Student: What surface does this 67-residue minibinder cover on its target, a bacterial 4-fold beta flower domain-containing protein?

The target sequence is MSETTLYDRKGRPVAYVVEDGAIHLWTGQAVCYIESDRLYGWNGRHLGWFKDGVLYDGRGLRVGFTRAKCPSATYAEPAKYAKYARYAKYARYAAHAQRPLSTSSSDQDLKDFLQSGKS

The starting binder is SAFMRIVLAIVRVYLATGMSDHEDLWILFQKEAKKLGFPVTKKNFRRFKRAFKRRAGLPPTPEDDEQ

This is the structural model for those sequences.
Amino acid sequence: MSETTLYDRKGRPVAYVVEDGAIHLWTGQAVCYIESDRLYGWNGRHLGWFKDGVLYDGRGLRVGFTRAKCPSATYAEPAKYAKYARYAKYARYAAHAQRPLSTSSSDQDLKDFLQSGKS
Amino acid sequence: SAFMRIVLAIVRVYLATGMSDHEDLWILFQKEAKKLGFPVTKKNFRRFKRAFKRRAGLPPTPEDDEQ
Repeated sequence: MSETTLYDRKGRPVAYVVEDGAIHLWTGQAVCYIESDRLYGWNGRHLGWFKDGVLYDGRGLRVGFTRAKCPSATYAEPAKYAKYARYAKYARYAAHAQRPLSTSSSDQDLKDFLQSGKS
Repeated sequence: SAFMRIVLAIVRVYLATGMSDHEDLWILFQKEAKKLGFPVTKKNFRRFKRAFKRRAGLPPTPEDDEQ
């Protein structure tokens, strides 16, 4: 059973991806989902990309990481709280045009970035 | 005590994840309090936030006493 943890640049486990592509914060709330390398908010807005274990923000800058890609040593994961969503996810809007994906870091905080998708 | 078990459980989550904003704390407080049959009230949440911030080393804000 694979849930893939998403870490911020400091190595903190902020969220995780479940098999159907939904992304939950550690509080259990669904906030985003991944479809075909694209990251959408639960509100349906295209927020960025997820490719090769790295989340990119809307400017193509690195904002989140799987364990293997994280630039910092990762913290131990606490127990996850039960999953929930406050509403059924919205139908996704059209994705923005593909941007070049950078090796440069976003200055956005991963938790804040993901939370922007929850309406 | 049930109250301190709630506080310490959520401090542990904070130390790993960095989660400490008002909405996250409200969600976690409700979930932990429910596990222990501890009353979920505004008064208890305010007590919880003060104890949590003290143990987490976080500064209080005026909103801590209003909600």

Tutor: It covers mostly loops, where the target presents Pro13, Trp26, Thr27, Pro78, Tyr81 and Tyr84, along with the positively charged Lys111 and Lys118. The binder meets them with its first two helices and the connecting loop. The structures and binding effects we discuss may be plausible, but all are computed, not measured.

Student: The first candidate puts Glu23Asp and Glu32Val in the binder's second helix. Glu23 forms a salt bridge with target Lys118, while Glu32 rests against target Tyr81 and hydrogen-bonds to it. What happens?

Tutor: Predicted binding is greatly reduced, and no reliable bound arrangement emerges. Valine cannot make that hydrogen bond and aspartate has less reach, so either could contribute. The starting design stays.

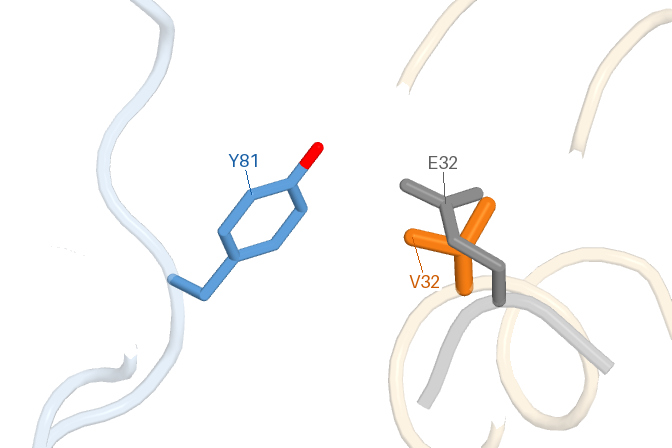
Glu32Val beside target Tyr81, with the old side chain gray, the new one orange and target residues blue. Here and below, any dashes link polar atoms that lie close in one sampled model; a bond that most other predictions lack is treated as absent in the text.

Student: What about Thr17Ser with Met19Ile? Thr17, in the first helix, nestles against target Pro13, Trp26 and Pro78; Met19, in the loop, touches target Trp26, Thr27 and Lys111.

Tutor: The calculation strongly disfavors the pair and cannot place the binder with confidence. Losing threonine's methyl group or branching residue 19 near the backbone may spoil the fit around target Trp26.

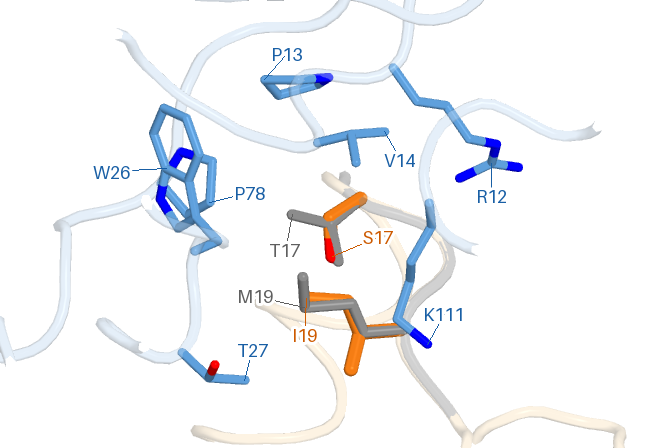
Thr17Ser and Met19Ile, laid onto the earlier pose, near target Pro13, Trp26 and Pro78.

Student: Suppose that methionine changes through Met19Leu, together with Ser20Asp at a loop position with no lasting target contact?

Tutor: Predicted binding is improved, making this the best design so far. Leu19 lies against target Leu25 and Trp26, and Asp20 pairs with target Lys111. The binder's Asp21 and Asp24 switch their salt bridges from that lysine to target Lys118, and Asp24 gains a hydrogen bond to target Gln115. Both the nonpolar fit and the rearranged charges may help.

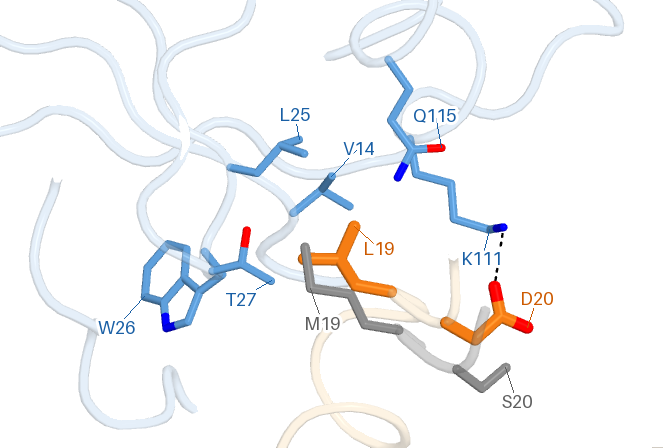
Met19Leu and Ser20Asp with target Leu25, Trp26 and Lys111.

Student: From there, Asp20Arg replaces the new partner of target Lys111, and Glu32Asn alters the contact with target Tyr81. How does that fare?

Tutor: It is computed to be highly unfavorable. Asn32 keeps both interactions with the tyrosine, but Arg20 finds no stable partner, and binder Asp21 and Asp24 lose their bridges to target Lys118. Reversing a charge near lysines is the likelier cause.

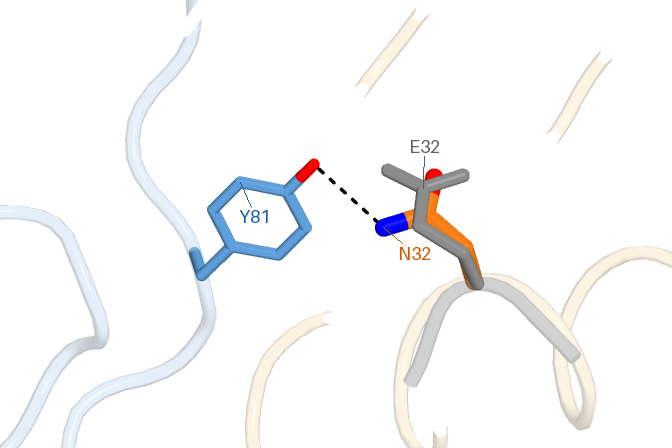
Glu32Asn beside target Tyr81.

Student: And Asp21Ser alone? That loop aspartate forms a salt bridge with target Lys118.

Tutor: The calculation favors it, and it is carried forward. Ser21 only grazes target Gln115; binder Glu23 now settles against target Lys118, though Leu19 loses contact with target Leu25. Perhaps three acids around one lysine were too many, and removing one eases their repulsion.

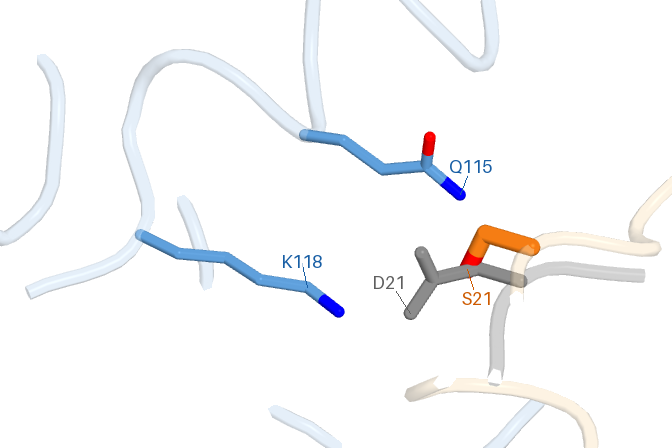
Asp21Ser near target Gln115 and Lys118.

Student: Next come Leu15Phe and Lys31Phe. Leu15, in the first helix, brushes target Arg12 and Tyr75. Lys31, in the second, hydrogen-bonds to the target backbone at Thr27 and Ala82 and lies along target Tyr81 and Tyr84.

Tutor: Predicted binding is sharply reduced. Phe15 remains peripheral, Phe31 retains only the contact with target Tyr81, and binder Asp24 loses its salt bridge. The lysine probably matters more, since a phenyl ring cannot replace its hydrogen bonds.

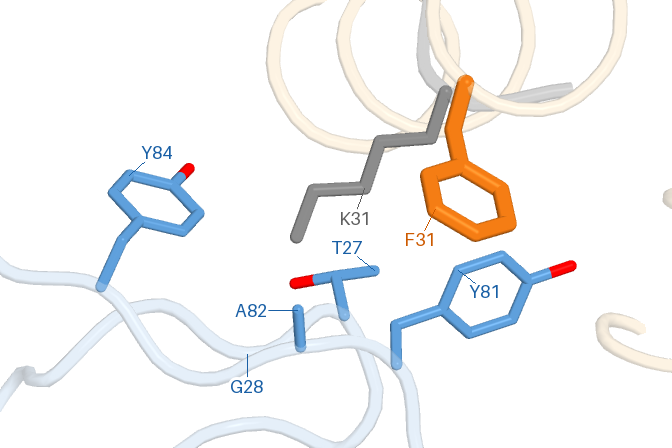
Lys31Phe among target Thr27, Tyr81, Ala82 and Tyr84.

Student: What does Asp24Glu do? This second-helix aspartate touches target Thr27, hydrogen-bonds to target Gln115 and pairs with target Lys118.

Tutor: It is strongly disfavored by the calculation. Glu24 keeps the first two contacts but pairs with target Lys111 instead, and binder Glu23 no longer rests against target Lys118. One extra methylene seems enough to misalign the charge network.

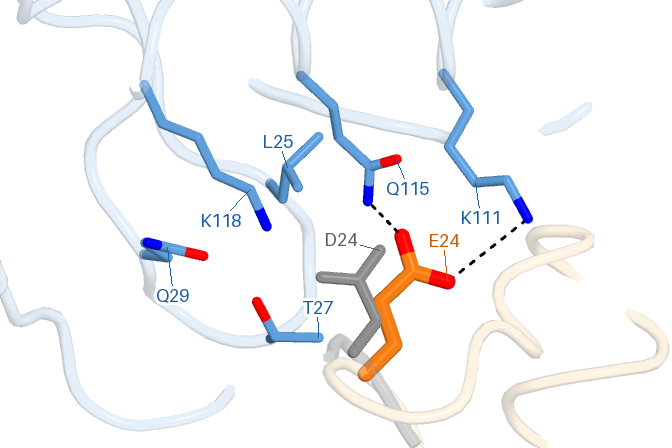
Asp24Glu with target Thr27, Lys111, Gln115 and Lys118.

Student: How about Leu19Tyr with Glu23Asp? Leu19 currently touches target Trp26, and Glu23 lies against target Lys118 in a salt bridge.

Tutor: Predicted binding is essentially unchanged, so neither is kept. Tyr19 spreads over a wider patch and hydrogen-bonds to the target backbone at Val14 and Trp26. However, Asp23 has no lasting contact, binder Gly18 and Asp20 lose their bonds to target Lys111, and binder Asp24 switches to that lysine. The gains and losses may cancel.

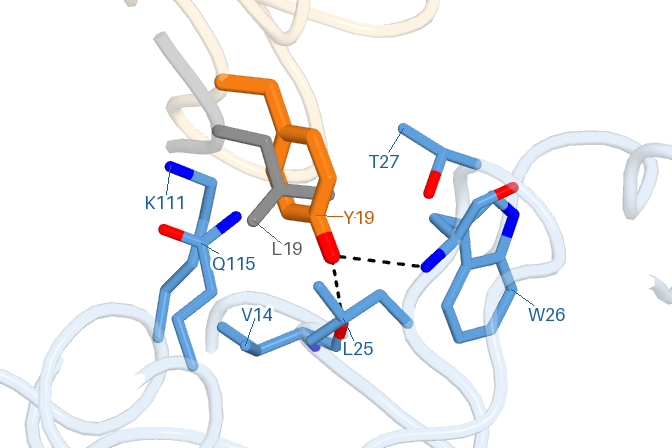
Leu19Tyr near target Val14, Leu25, Trp26 and Lys111.

Student: And if the same two residues, with those same contacts, undergo Leu19Val and Glu23Arg?

Tutor: That is computed to be very unfavorable, leaving the binder's placement uncertain. Valine may be too short for the nonpolar patch, and arginine may repel target Lys118.

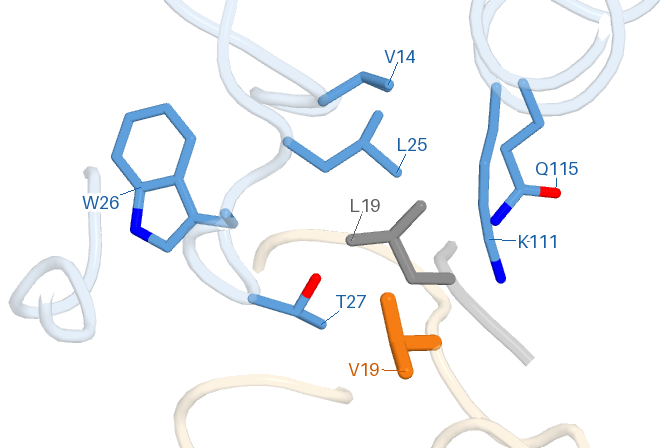
Leu19Val near target Leu25 and Trp26.

Student: Another candidate has Glu23Pro and Lys31Pro, replacing a partner of target Lys118 and the lysine that bonds to the target backbone.

Tutor: Predicted binding is greatly reduced, with no dependable model of the complex. Proline can supply neither interaction, and it probably distorts the second helix, particularly at position 31.

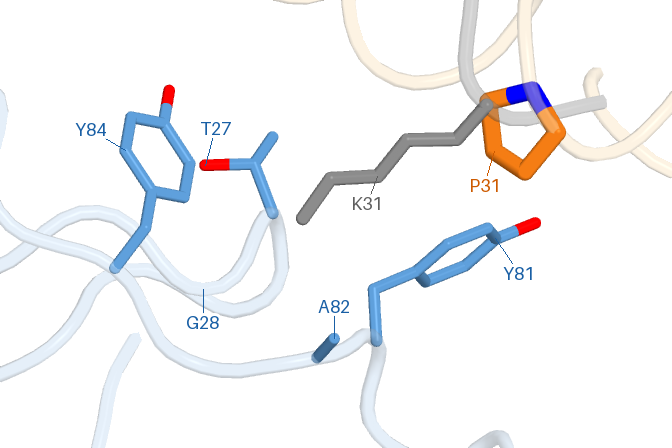
Lys31Pro among target Thr27, Tyr81, Ala82 and Tyr84.

Student: What of Ala16Ser, where the first helix touches target Pro78?

Tutor: The calculation disfavors it. Serine still touches the proline, so the contacts do not explain the result. A hydroxyl may simply be costly against a nonpolar ring.

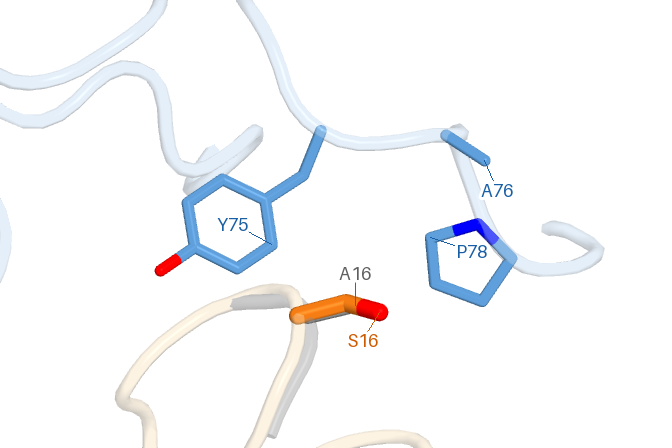
Ala16Ser beside target Tyr75, Ala76 and Pro78.

Student: Consider Thr17Trp with Lys31Met. The threonine sits against target Pro13, Trp26 and Pro78, and the lysine has its backbone bonds and tyrosine contacts.

Tutor: The combination is computed to be highly unfavorable, and no convincing docked position appears. Tryptophan is probably too large for threonine's niche, while methionine lacks lysine's hydrogen-bonding tip. Their effects cannot be separated here.

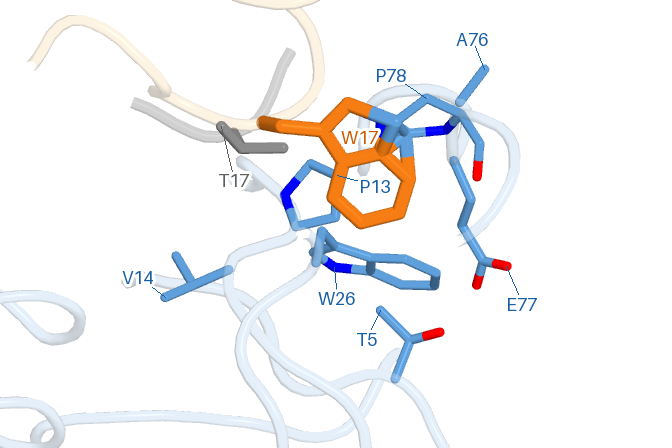
Thr17Trp among target Pro13, Trp26 and Pro78.

Student: What happens with Glu23Asp and Leu28Met? Glu23 pairs with target Lys118, and Leu28, also in the second helix, contacts target Thr27 and Tyr81.

Tutor: Predicted binding is improved, and both join the best design so far. Asp23 bridges to target Arg86 as well as Lys118, while Met28 keeps leucine's partners. The added bridge or methionine's flexibility could be responsible. Glu23Asp also appears in two candidates that bring no gain, so any benefit may depend on its companions.

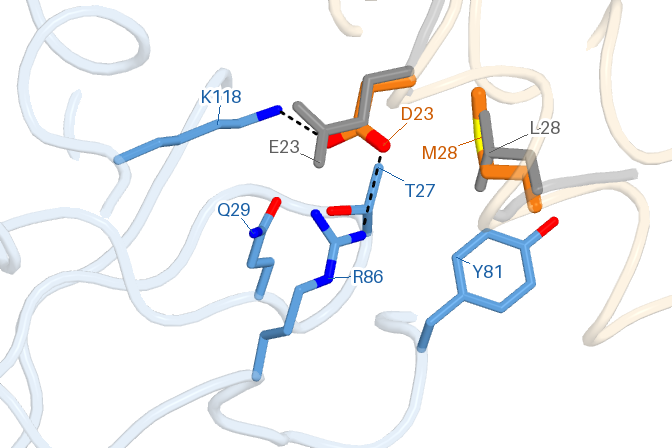
Glu23Asp and Leu28Met with target Thr27, Tyr81, Arg86 and Lys118.

Student: On that design, what about Glu32Asp, shortening the acid that touches and hydrogen-bonds to target Tyr81?

Tutor: Predicted binding is about unchanged, and Glu32 stays. Aspartate preserves both interactions, although binder Val13 loses contact with the same tyrosine. Either acid appears able to serve here.

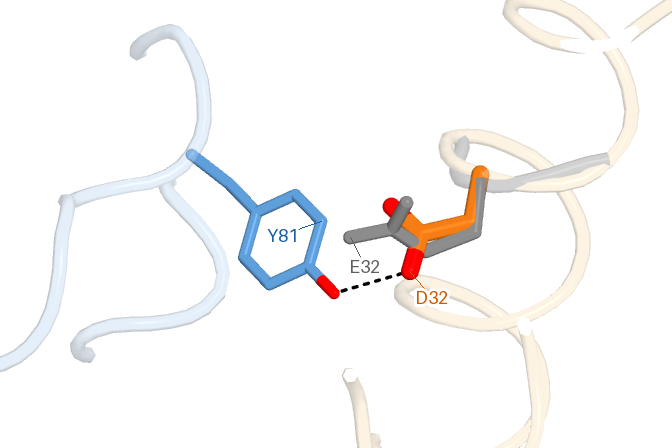
Glu32Asp beside target Tyr81.

Student: Then take Thr17Asp, in the niche formed by target Pro13, Trp26 and Pro78, with Asp20Glu at the bridge to target Lys111.

Tutor: They are heavily disfavored by the calculation, which yields no trustworthy bound structure. Burying a charge among those rings is probably costly, and the longer acid at position 20 may add to the problem.

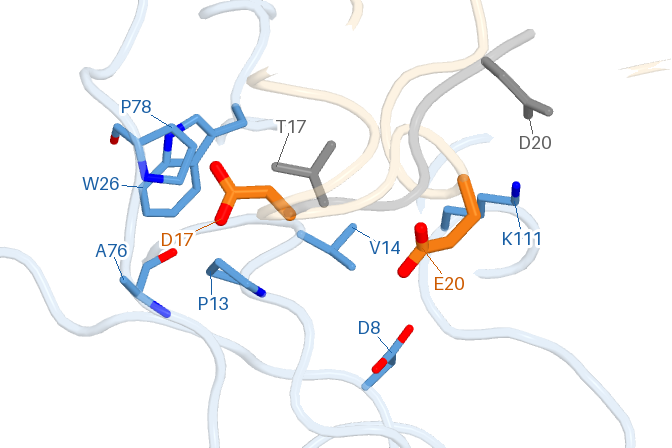
Thr17Asp and Asp20Glu, laid onto the earlier pose, near target Pro13, Trp26, Pro78 and Lys111.

Student: How do Leu15Asn and Leu19His fare? Leu15 skims target Tyr75, and Leu19 now rests on target Leu25 and Trp26.

Tutor: Predicted binding is much reduced. Asn15 remains marginal. His19 hydrogen-bonds to the backbone of target Val14 but leaves target Trp26. The binder also loses the bonds from Gly18 to target Lys111, Asp24 to target Lys118 and Lys31 to target Thr27. The new contacts may come at the expense of the surrounding network.

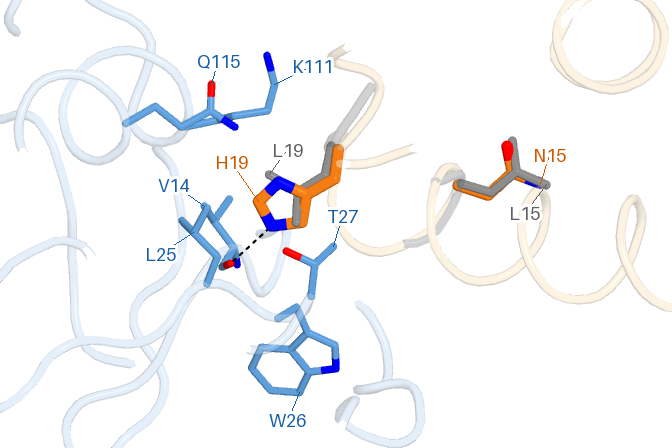
Leu19His and Leu15Asn with target Val14, Leu25, Trp26 and Lys111.

Student: What if Leu19Ala trims that same leucine, alongside Lys43Glu at a third-helix position with no regular target contact?

Tutor: This is computed to be very unfavorable, and the binder has no well-defined position. Lost packing against target Leu25 and Trp26 is the simplest explanation, though the charge reversal could affect the binder's own fold.

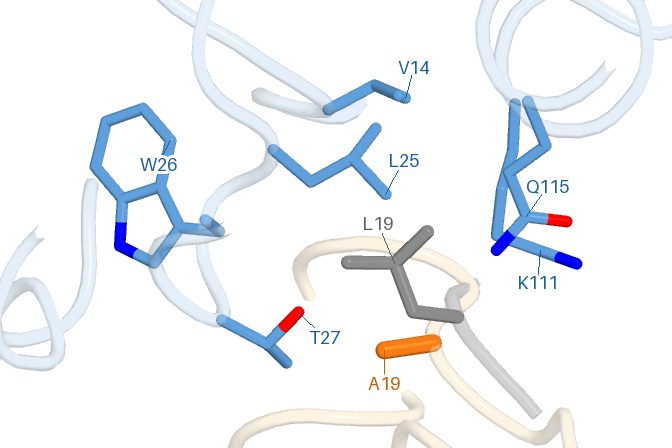
Leu19Ala near target Leu25 and Trp26.

Student: And Asp23Glu with Ile27Ala? Asp23 pairs with target Arg86 and Lys118, while Ile27, a helical turn along, contacts target Gln29 and Tyr84.

Tutor: Predicted binding is reduced. Glu23 keeps both bridges and adds a hydrogen bond to target Gln29, whereas Ala27 scarcely reaches target Tyr84. That suggests the lost isoleucine packing matters, although it is not tested alone.

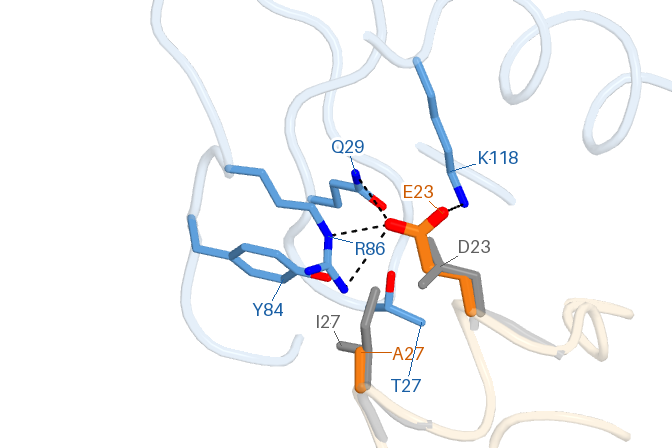
Asp23Glu and Ile27Ala with target Gln29, Tyr84, Arg86 and Lys118.

Student: What about Gly18Tyr and Glu32Met? The loop glycine's backbone hydrogen-bonds to target Lys111, and Glu32 touches and bonds to target Tyr81.

Tutor: The calculation strongly disfavors them and settles on no clear complex. The loop may need a backbone shape that only glycine readily adopts, and methionine would give up glutamate's hydrogen bond.

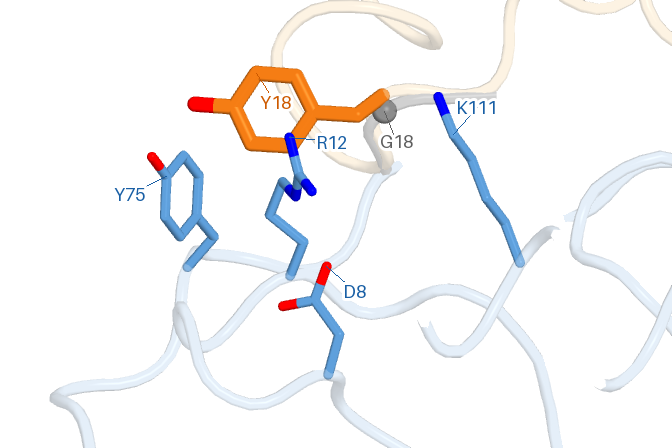
Gly18Tyr, laid onto the earlier pose, near target Asp8, Arg12, Tyr75 and Lys111.

Student: Which design is best overall?

Tutor: The one carrying Met19Leu, Ser20Asp, Asp21Ser, Glu23Asp and Leu28Met. Its predicted binding is greatly improved over the start, and its interface is modelled with confidence.

Its sequence is SAFMRIVLAIVRVYLATGLDSHDDLWIMFQKEAKKLGFPVTKKNFRRFKRAFKRRAGLPPTPEDDEQ

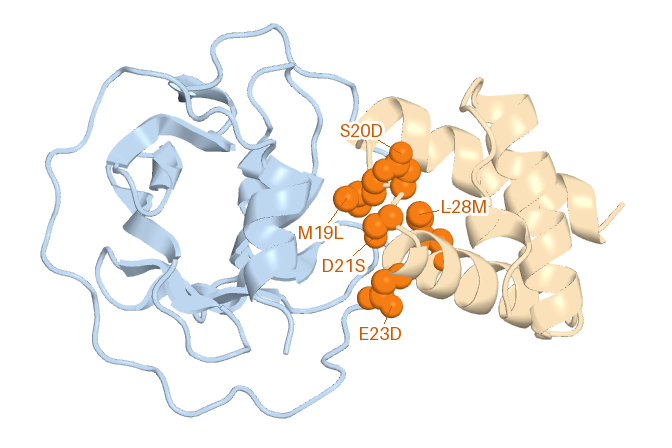
The whole final complex, with the target pale blue, the binder pale orange and side chains that differ from the start as orange spheres.

Student: So what does this target want from a binder?

Tutor: The predictions favor a close, largely nonpolar fit: small Ala16 and Thr17 by target Pro78, Leu19 on target Leu25 and Trp26, Ile27 on target Tyr84, and Val13 and Met28 on target Tyr81. They favor keeping Gly18 in the loop, Lys31 bonded to the target backbone, and an acid at position 32.

They also favor carefully placed negative charges, with Asp20 facing target Lys111, Asp23 facing target Arg86 and Lys118, and Asp24 facing target Gln115 and Lys118, but neutral serine at position 21. Single mutations argue against serine at binder position 16 and glutamate at 24. Paired mutations warn, less conclusively, against positive charges at 20 or 23, small or beta-branched residues or histidine at 19, prolines in the second helix, and replacing the binder's Thr17 or Lys31.